# Side-chain swaps in a nanobody against a NifU domain protein

The target was a NIF system FeS cluster assembly NifU C-terminal domain-containing protein, possibly just one domain of it. The site was mostly helical, with exposed methionines and other hydrophobic residues among polar and acidic ones.

Target sequence: MPINTDDPGVKTVLDNMETIVASEGGSLDLVSLDDNQLTVKYNKGTNEECPECVPDHDMVKMMIENSLSIYAPHISLTDLV

Starting nanobody: QVQLVESGGGLVQPGGSLRLSCAASGFTSRNYMETWVRQAPGKGPEWIAVIFNDGSSYRTDSTKGRFTISRDNAKNTLYLQMTSLKPEDTALYYCAKIVLTEEWRLYRGPGTQVTVSS

A model of the two together, with the target as the first chain:
Amino acid sequence: MPINTDDPGVKTVLDNMETIVASEGGSLDLVSLDDNQLTVKYNKGTNEECPECVPDHDMVKMMIENSLSIYAPHISLTDLV
Amino acid sequence: QVQLVESGGGLVQPGGSLRLSCAASGFTSRNYMETWVRQAPGKGPEWIAVIFNDGSSYRTDSTKGRFTISRDNAKNTLYLQMTSLKPEDTALYYCAKIVLTEEWRLYRGPGTQVTVSS
Repeated sequence: MPINTDDPGVKTVLDNMETIVASEGGSLDLVSLDDNQLTVKYNKGTNEECPECVPDHDMVKMMIENSLSIYAPHISLTDLV
Repeated sequence: QVQLVESGGGLVQPGGSLRLSCAASGFTSRNYMETWVRQAPGKGPEWIAVIFNDGSSYRTDSTKGRFTISRDNAKNTLYLQMTSLKPEDTALYYCAKIVLTEEWRLYRGPGTQVTVSS
């Protein structure tokens, strides 16, 4: 699912991360983006084809954090739930 | 045109060490995330380590303290240094690059086999 936000850098990061985790059966939801603080939900969910294929929570968190430094350096990932 | 080729796998005793290499060619973008993934027989792929443009890295809990991901930009080569190897580390190890453009692209090598057996 494409992520809906007005910040083009955040949109780039989250849309592409969504594509990566979705190919492994996961998903991302934008929880909030206020005052340059971003909260995202990472749903590992059910991956009926390969439950262990999704990257772990901390890896996804670091991938998002490091991508934000490229595409939206003013935004901090406050939480990955 | 682009290519990733792993090497350095083999048969090793428990407690041993191996250094895996992933030689890259044909990539023109400067922005990547680079990863090592392993797949044990009968199991799905497990993403075990990632390294970023700034040199920071993450390793999963199962490999923390035993495996180190690193990169030599001059040689265009990604490494996985493995120590204190266990039989459960037996797997096909392959590298992957995620090229960070407007639409990210993932490339994978064919892998190198690591077998840990006494």

Every structure and change in binding below was computed, and none was checked by measurement. Numbering is sequential along each chain and follows no antibody scheme. Residues belong to the binder unless marked as the target's.

## Step 1: V50→I and W104→N

V50 in CDR2 rested on target M59. W104 in CDR3 lay against target N16, M17, I20, S67 and Y71, with hydrogen bonds to N16 and Y71. Computed binding for the pair was far weaker, so the starting design remained the running best.

No reliable binding pose emerged. A small amide probably could not replace the broad indole, although V50→I may have contributed.

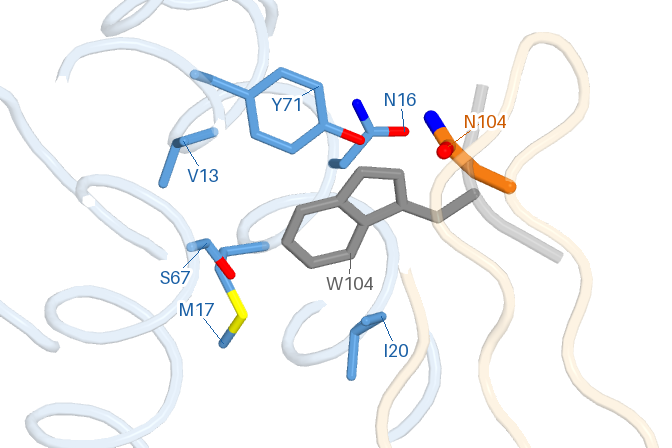
W104→N overlaid on the earlier pose near target N16, I20 and Y71, with the old side chain gray, the new one orange and target residues blue. The close-ups each come from a single predicted structure, whose polar contacts are dashed; the text follows the consensus of the predictions, so the two can differ.

## Step 2: M33→F and S57→T

M33 in CDR1 leaned on target M63, while S57 in CDR2 grazed target M62. The variant was predicted to bind about as well as the running best and was not kept.

F33 reached target N66 and S67 as well as M63, and T57 stayed peripheral. Framework W47 lost target P55, perhaps offsetting the gain.

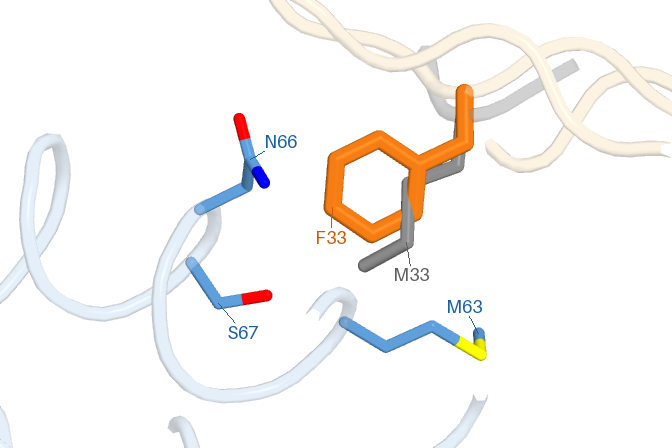
M33→F beside target M63, N66 and S67.

## Step 3: Y58→F and I98→V

Y58 in CDR2 hydrogen-bonded to target D56 and lay against target D58, M59 and M62. I98 in CDR3 brushed target I20 and M63. In the prediction, the variant seemed to bind far less strongly than the running best.

It could not be placed with confidence. Losing the tyrosine hydroxyl, a natural partner for aspartate, was a plausible cause, but neither swap was tested alone.

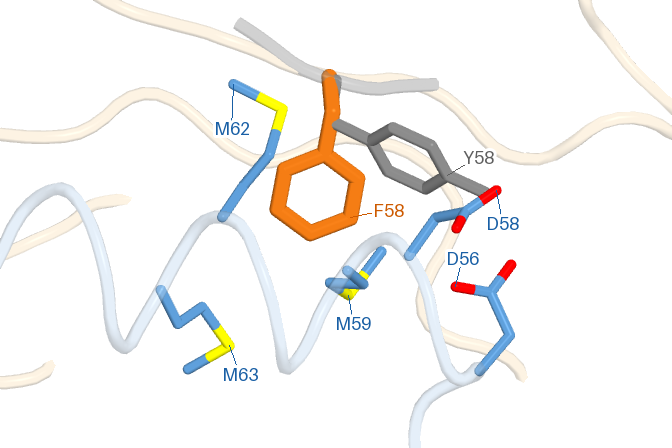
Y58→F overlaid on the earlier pose near target D56, M59 and M62.

## Step 4: S57→W, Y58→R and W104→N

S57 skimmed target M62, Y58 bonded to target D56, and W104 bridged target N16 and Y71. With all three swaps in place, the binder was expected to hold the target far more loosely.

No convincing complex formed. Removing two aromatic anchors probably cost more than arginine could recover from the nearby acids.

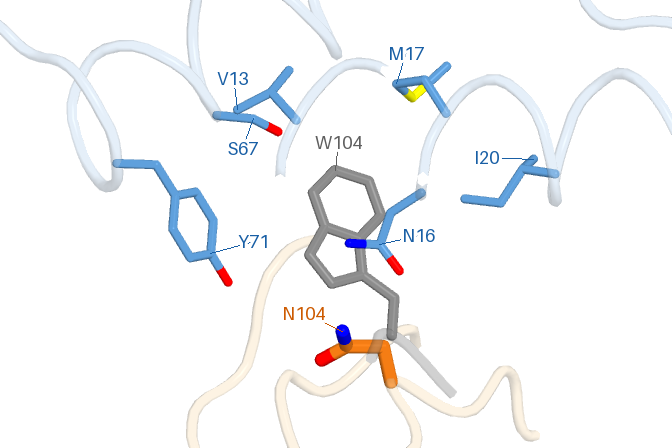
W104→N overlaid on the earlier pose among target N16, M17, I20, S67 and Y71.

## Step 5: S56→Q and S57→K

Both CDR2 serines lightly touched target M62, and S56 also brushed target N66. The predicted takeaway was that binding deteriorated sharply.

The pose became uncertain, which such faint contacts did not explain. Longer side chains may have disturbed the CDR2 turn.

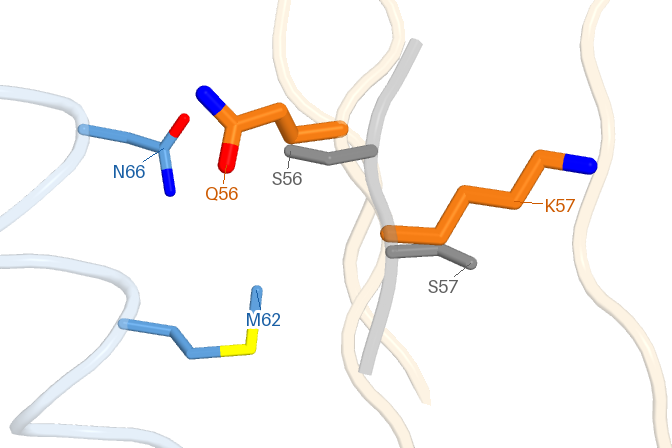
S56→Q and S57→K overlaid on the earlier pose near target M62 and N66.

## Step 6: M33→W and T101→L

M33 sat on target M63, and the backbone of T101 in CDR3 hydrogen-bonded to target Y71. The computed outcome was positive for binding, and this variant became the running best.

W33 covered target M63 and S67, while L101 kept the backbone bond. In the framework, K43 gained target C50, and W47 traded target P55 for M63. A broad indole probably suited the flexible methionine surface, though the credit belonged to the pair.

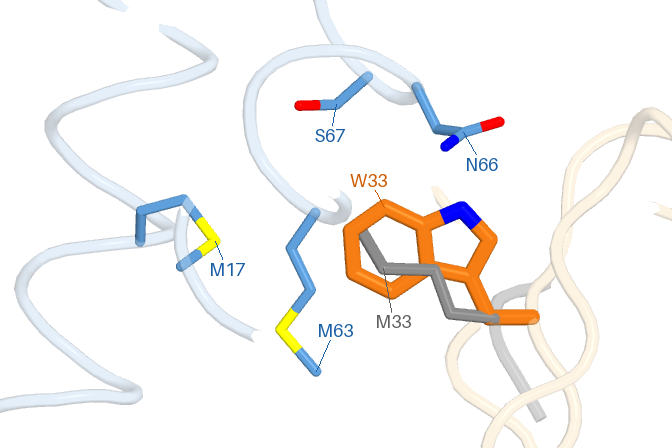
M33→W beside target M17, M63, N66 and S67.

## Step 7: S57→T, E103→G and W104→F

S57 grazed target M62 and E103 grazed target N16, while W104 filled the patch between target N16 and Y71. The variant was predicted to bind more avidly than the running best, and all three swaps were carried forward.

F104 still touched target N16, S67 and Y71 but made no hydrogen bonds, and T57 and G103 were marginal. L101 and E102 lost their backbone bonds, and L100 stopped packing against target Y71. In exchange, L101 settled onto target I70 and Y71, and N53 hydrogen-bonded to target S69. A smaller ring beside a flexible glycine may have let CDR3 reseat.

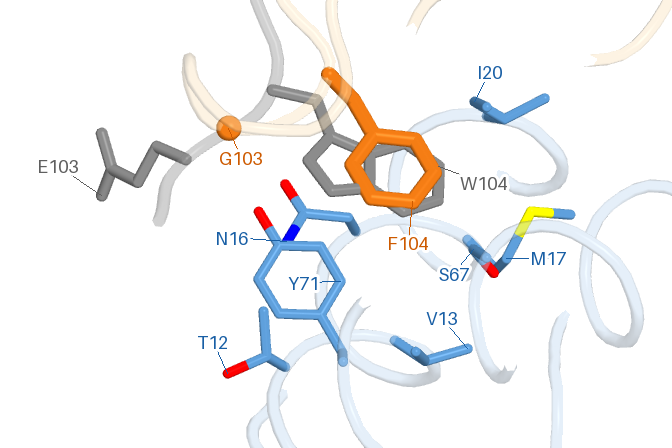
W104→F and E103→G near target N16, I20, S67 and Y71.

## Step 8: W33→M, N53→Q and L101→S

W33 covered target M63 and S67, and L101 lay on target I70 and Y71. N53 in CDR2 bonded to target S69 and the backbone of target N66. The modelled variant appeared to bind far less strongly than the running best.

It had no dependable pose, probably because two hydrophobic contacts shrank while a hydrogen-bonding amide was displaced.

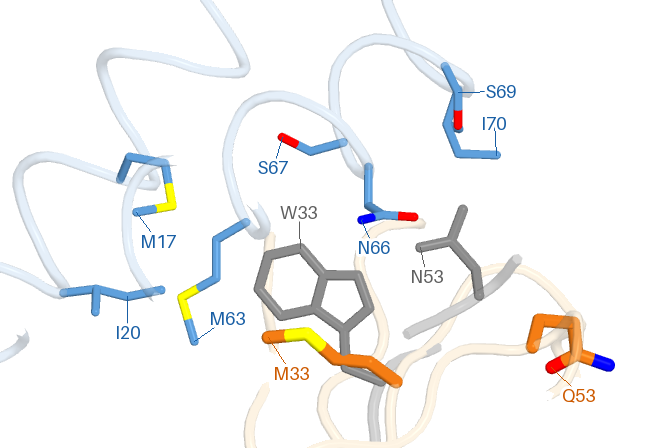
W33→M and N53→Q overlaid on the earlier pose near target M63, N66, S67 and S69.

## Step 9: R30→S and D54→S

R30 in CDR1 had no lasting target contact, and D54 in CDR2 only brushed target N66. With both serines in place, the binder was predicted to bind more tightly, making it the running best.

S54 hydrogen-bonded to target N66, Y58 regained target M62, and S30 remained unengaged. A compact hydroxyl may have fitted the target amide better than a carboxylate did, though R30→S could have helped indirectly.

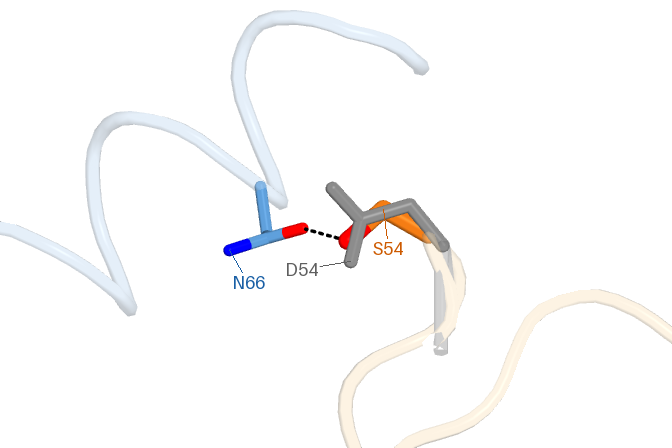
D54→S beside target N66.

## Step 10: S54→G, L101→G and F104→W

S54 bonded to target N66, L101 covered target I70 and Y71, and F104 met target N16, S67 and Y71. Against the running best, the computed outcome was strongly negative.

The binder shifted. G54 lost steady contact, G101 skimmed target N16 and T19, and W104 merely grazed target E24. New packing on target M17 and N16 came with losses at target I70, C50 and N66. Tryptophan had fitted at 104 earlier, so the glycines or the altered loop context may have been responsible.

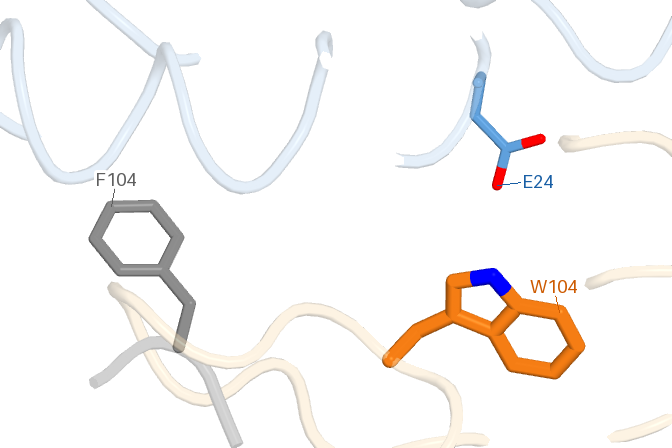
F104→W near target E24, with the old binder overlaid on the new pose.

## Step 11: L101→T and G103→V

L101 rested on target I70 and Y71, and G103 brushed target N16 and Y71. Computed binding for this variant was much weaker.

T101 made a backbone bond to target Y71, E102 and F104 made backbone bonds to target N16, and V103 hardly engaged. Those bonds apparently could not make up for losing leucine's packing, glycine's flexibility, or both.

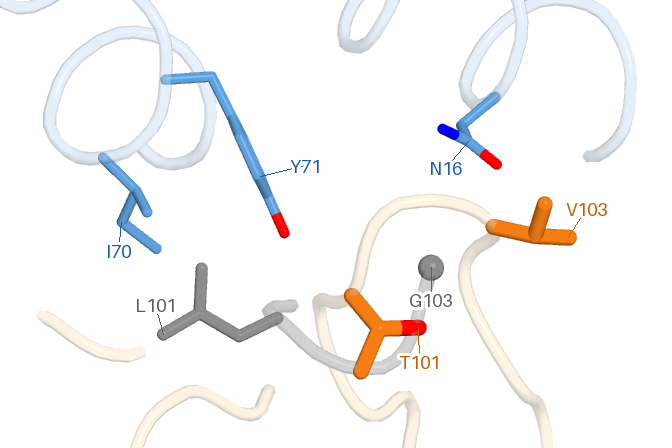
L101→T and G103→V near target N16, I70 and Y71.

## Step 12: W33→F, S54→D and L101→G

W33 spanned target M63, N66 and S67, S54 bonded to target N66, and L101 covered target I70 and Y71. The variant was expected to bind far less avidly than the running best.

F33 kept the same partners, D54 only grazed target N66, and G101 made backbone bonds to target N16 and Y71. N53 lost its hydrogen bonds. The losses in CDR2 and of the leucine probably outweighed new packing on target I20 and M59.

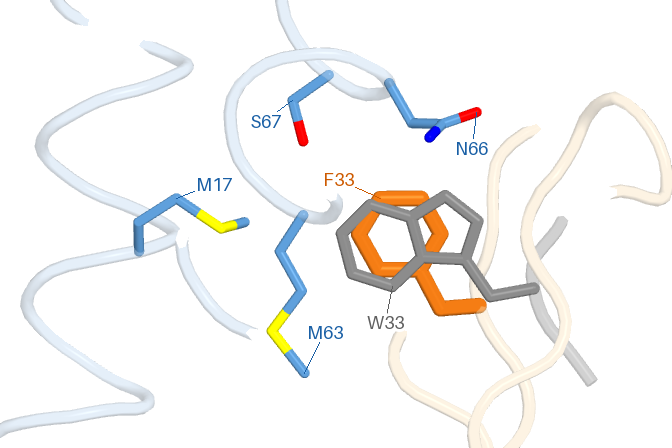
W33→F beside target M17, M63, N66 and S67.

## Step 13: N31→R and L100→W

N31 in CDR1 and L100 in CDR3 both leaned on target I70, and the L100 backbone bonded to target Y71. By prediction, the variant bound much less strongly than the running best.

R31 kept target I70, and W100 covered target I70 and Y71. However, L101 lost both partners, and N53 lost its bond to target N66. The bulkier residues may have crowded out their neighbors.

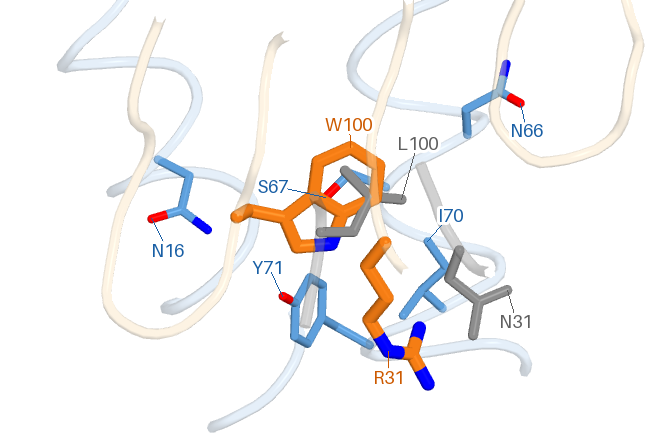
L100→W and N31→R near target N66, I70 and Y71.

## Step 14: W33→F and S54→D

W33 lay across target M63, N66 and S67, and S54 bonded to target N66. With these swaps, the modelled binder held on far more loosely.

F33 missed target S67, D54 made no hydrogen bond, N53 lost target S69, and Y58 lost target M62. This was step 12 with L101 retained, so the pair did enough harm without the glycine.

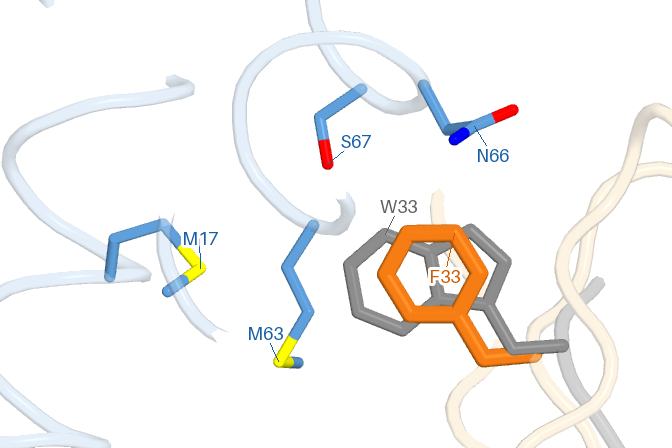
W33→F with target M17, M63, N66 and S67.

## Step 15: W33→M and N53→Q

W33 covered target M63, N66 and S67, while N53 bonded to target N66 and S69. The takeaway from the prediction was a steep loss of binding.

As in step 8, no trustworthy pose emerged, even with L101 intact. Methionine had been tolerated in the starting design, which cast some suspicion on glutamine's extra length.

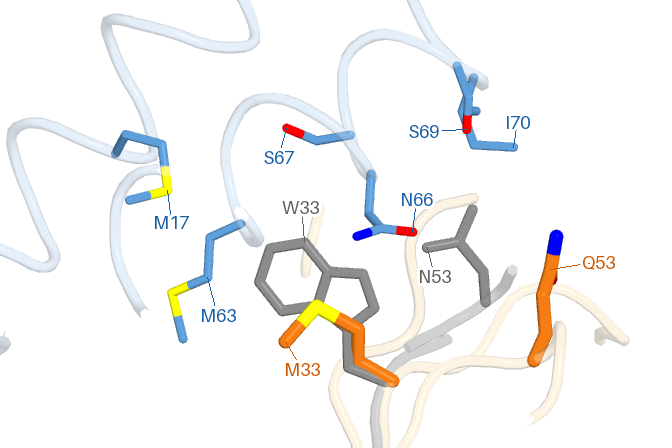
W33→M and N53→Q overlaid on the earlier pose near target M63, N66 and S69.

## Step 16: S54→T and S56→I

S54 bonded to target N66, and S56 skimmed target M62 and N66. Relative to the running best, the computed result was heavily negative.

T54 kept the bond and added packing on target N66, while I56 pressed on target M62. These contacts did not explain the loss. Beta-branched residues may have strained the turn.

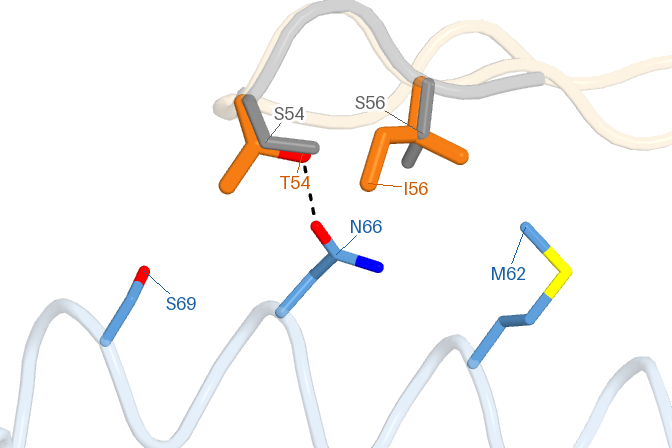
S54→T and S56→I near target M62, N66 and S69.

## Step 17: F52→T and Y58→L

F52 in CDR2 sat on target M62, M63 and N66, and Y58 on target D56, D58, M59 and M62. The computation gave far weaker binding.

The variant found no clear pose. The rings probably covered the methionines in a way that smaller side chains could not, and leucine could not replace the tyrosine hydroxyl.

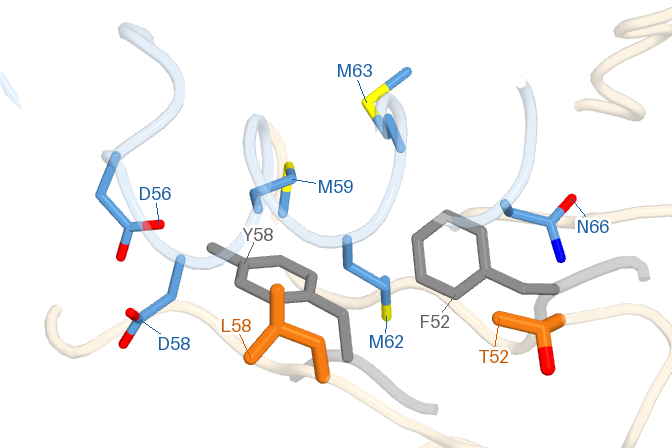
Y58→L and F52→T overlaid on the earlier pose near target D56, M59, M62 and M63.

## Step 18: S54→N, S56→Y and L101→F

S54 bonded to target N66, S56 brushed target M62 and N66, and L101 lay on target I70 and Y71. This variant was predicted to bind much less avidly than the running best.

Its placement was unreliable. Every swap added bulk, so crowding was a reasonable guess.

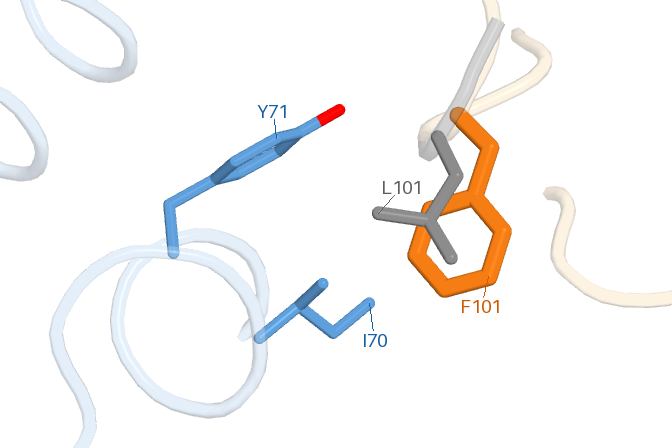
L101→F overlaid on the earlier pose beside target I70 and Y71.

## Step 19: F52→E and N53→D

F52 covered target M62, M63 and N66, and N53 bonded to target S69 and the N66 backbone. The modelled variant seemed to bind far less strongly than the running best.

No credible complex emerged. Glutamate probably put charge against the methionines, and aspartate lacked the amide that could donate a hydrogen bond to a backbone carbonyl.

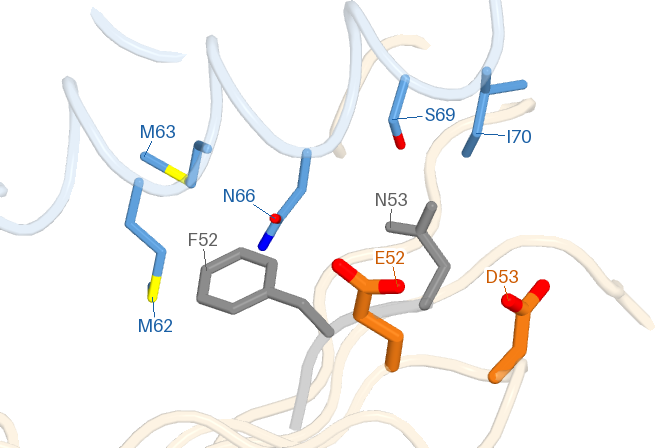
F52→E and N53→D overlaid on the earlier pose near target M62, M63, N66 and S69.

## The final design

The overall best came from step 9 and was predicted to bind far better than the start. It carried R30→S, M33→W, D54→S, S57→T, T101→L, E103→G and W104→F.

Final sequence: QVQLVESGGGLVQPGGSLRLSCAASGFTSSNYWETWVRQAPGKGPEWIAVIFNSGSTYRTDSTKGRFTISRDNAKNTLYLQMTSLKPEDTALYYCAKIVLLEGFRLYRGPGTQVTVSS

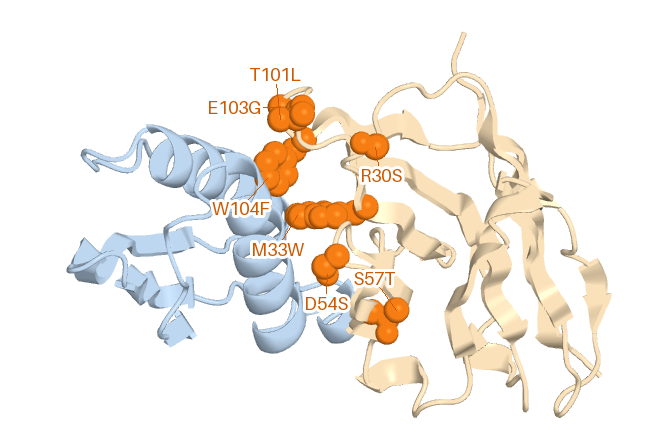
The whole final complex, with the target pale blue, the binder pale orange and side chains that differ from the start as orange spheres.

## What this target wants from a binder

The predictions favored aromatic cover for the target's methionine-rich helix, supplied by W33, W47, F52 and Y58, with Y58 also bonding to target D56. Beside these, they favored short, neutral hydrogen-bonding residues: N53 for target N66 and S69, and S54 for target N66.

In CDR3, the preferred arrangement was leucines at 100 and 101 against target I70 and Y71, glycine at 103, and phenylalanine at 104 against target N16, S67 and Y71. At the edges, N31 touched target I70, and K43 formed a salt bridge with target E52, although the like-charged E46 sat close by.

Since the swaps came in groups, the warnings apply to combinations. The predictions disfavored those that removed the rings at 52, 58 or 104, put acids at 52 to 54, enlarged 53, 54, 56 or 100, or replaced L101. Extra contacts were no guarantee of better predicted binding, particularly when they came at the expense of the N53 hydrogen bonds or the L101 packing.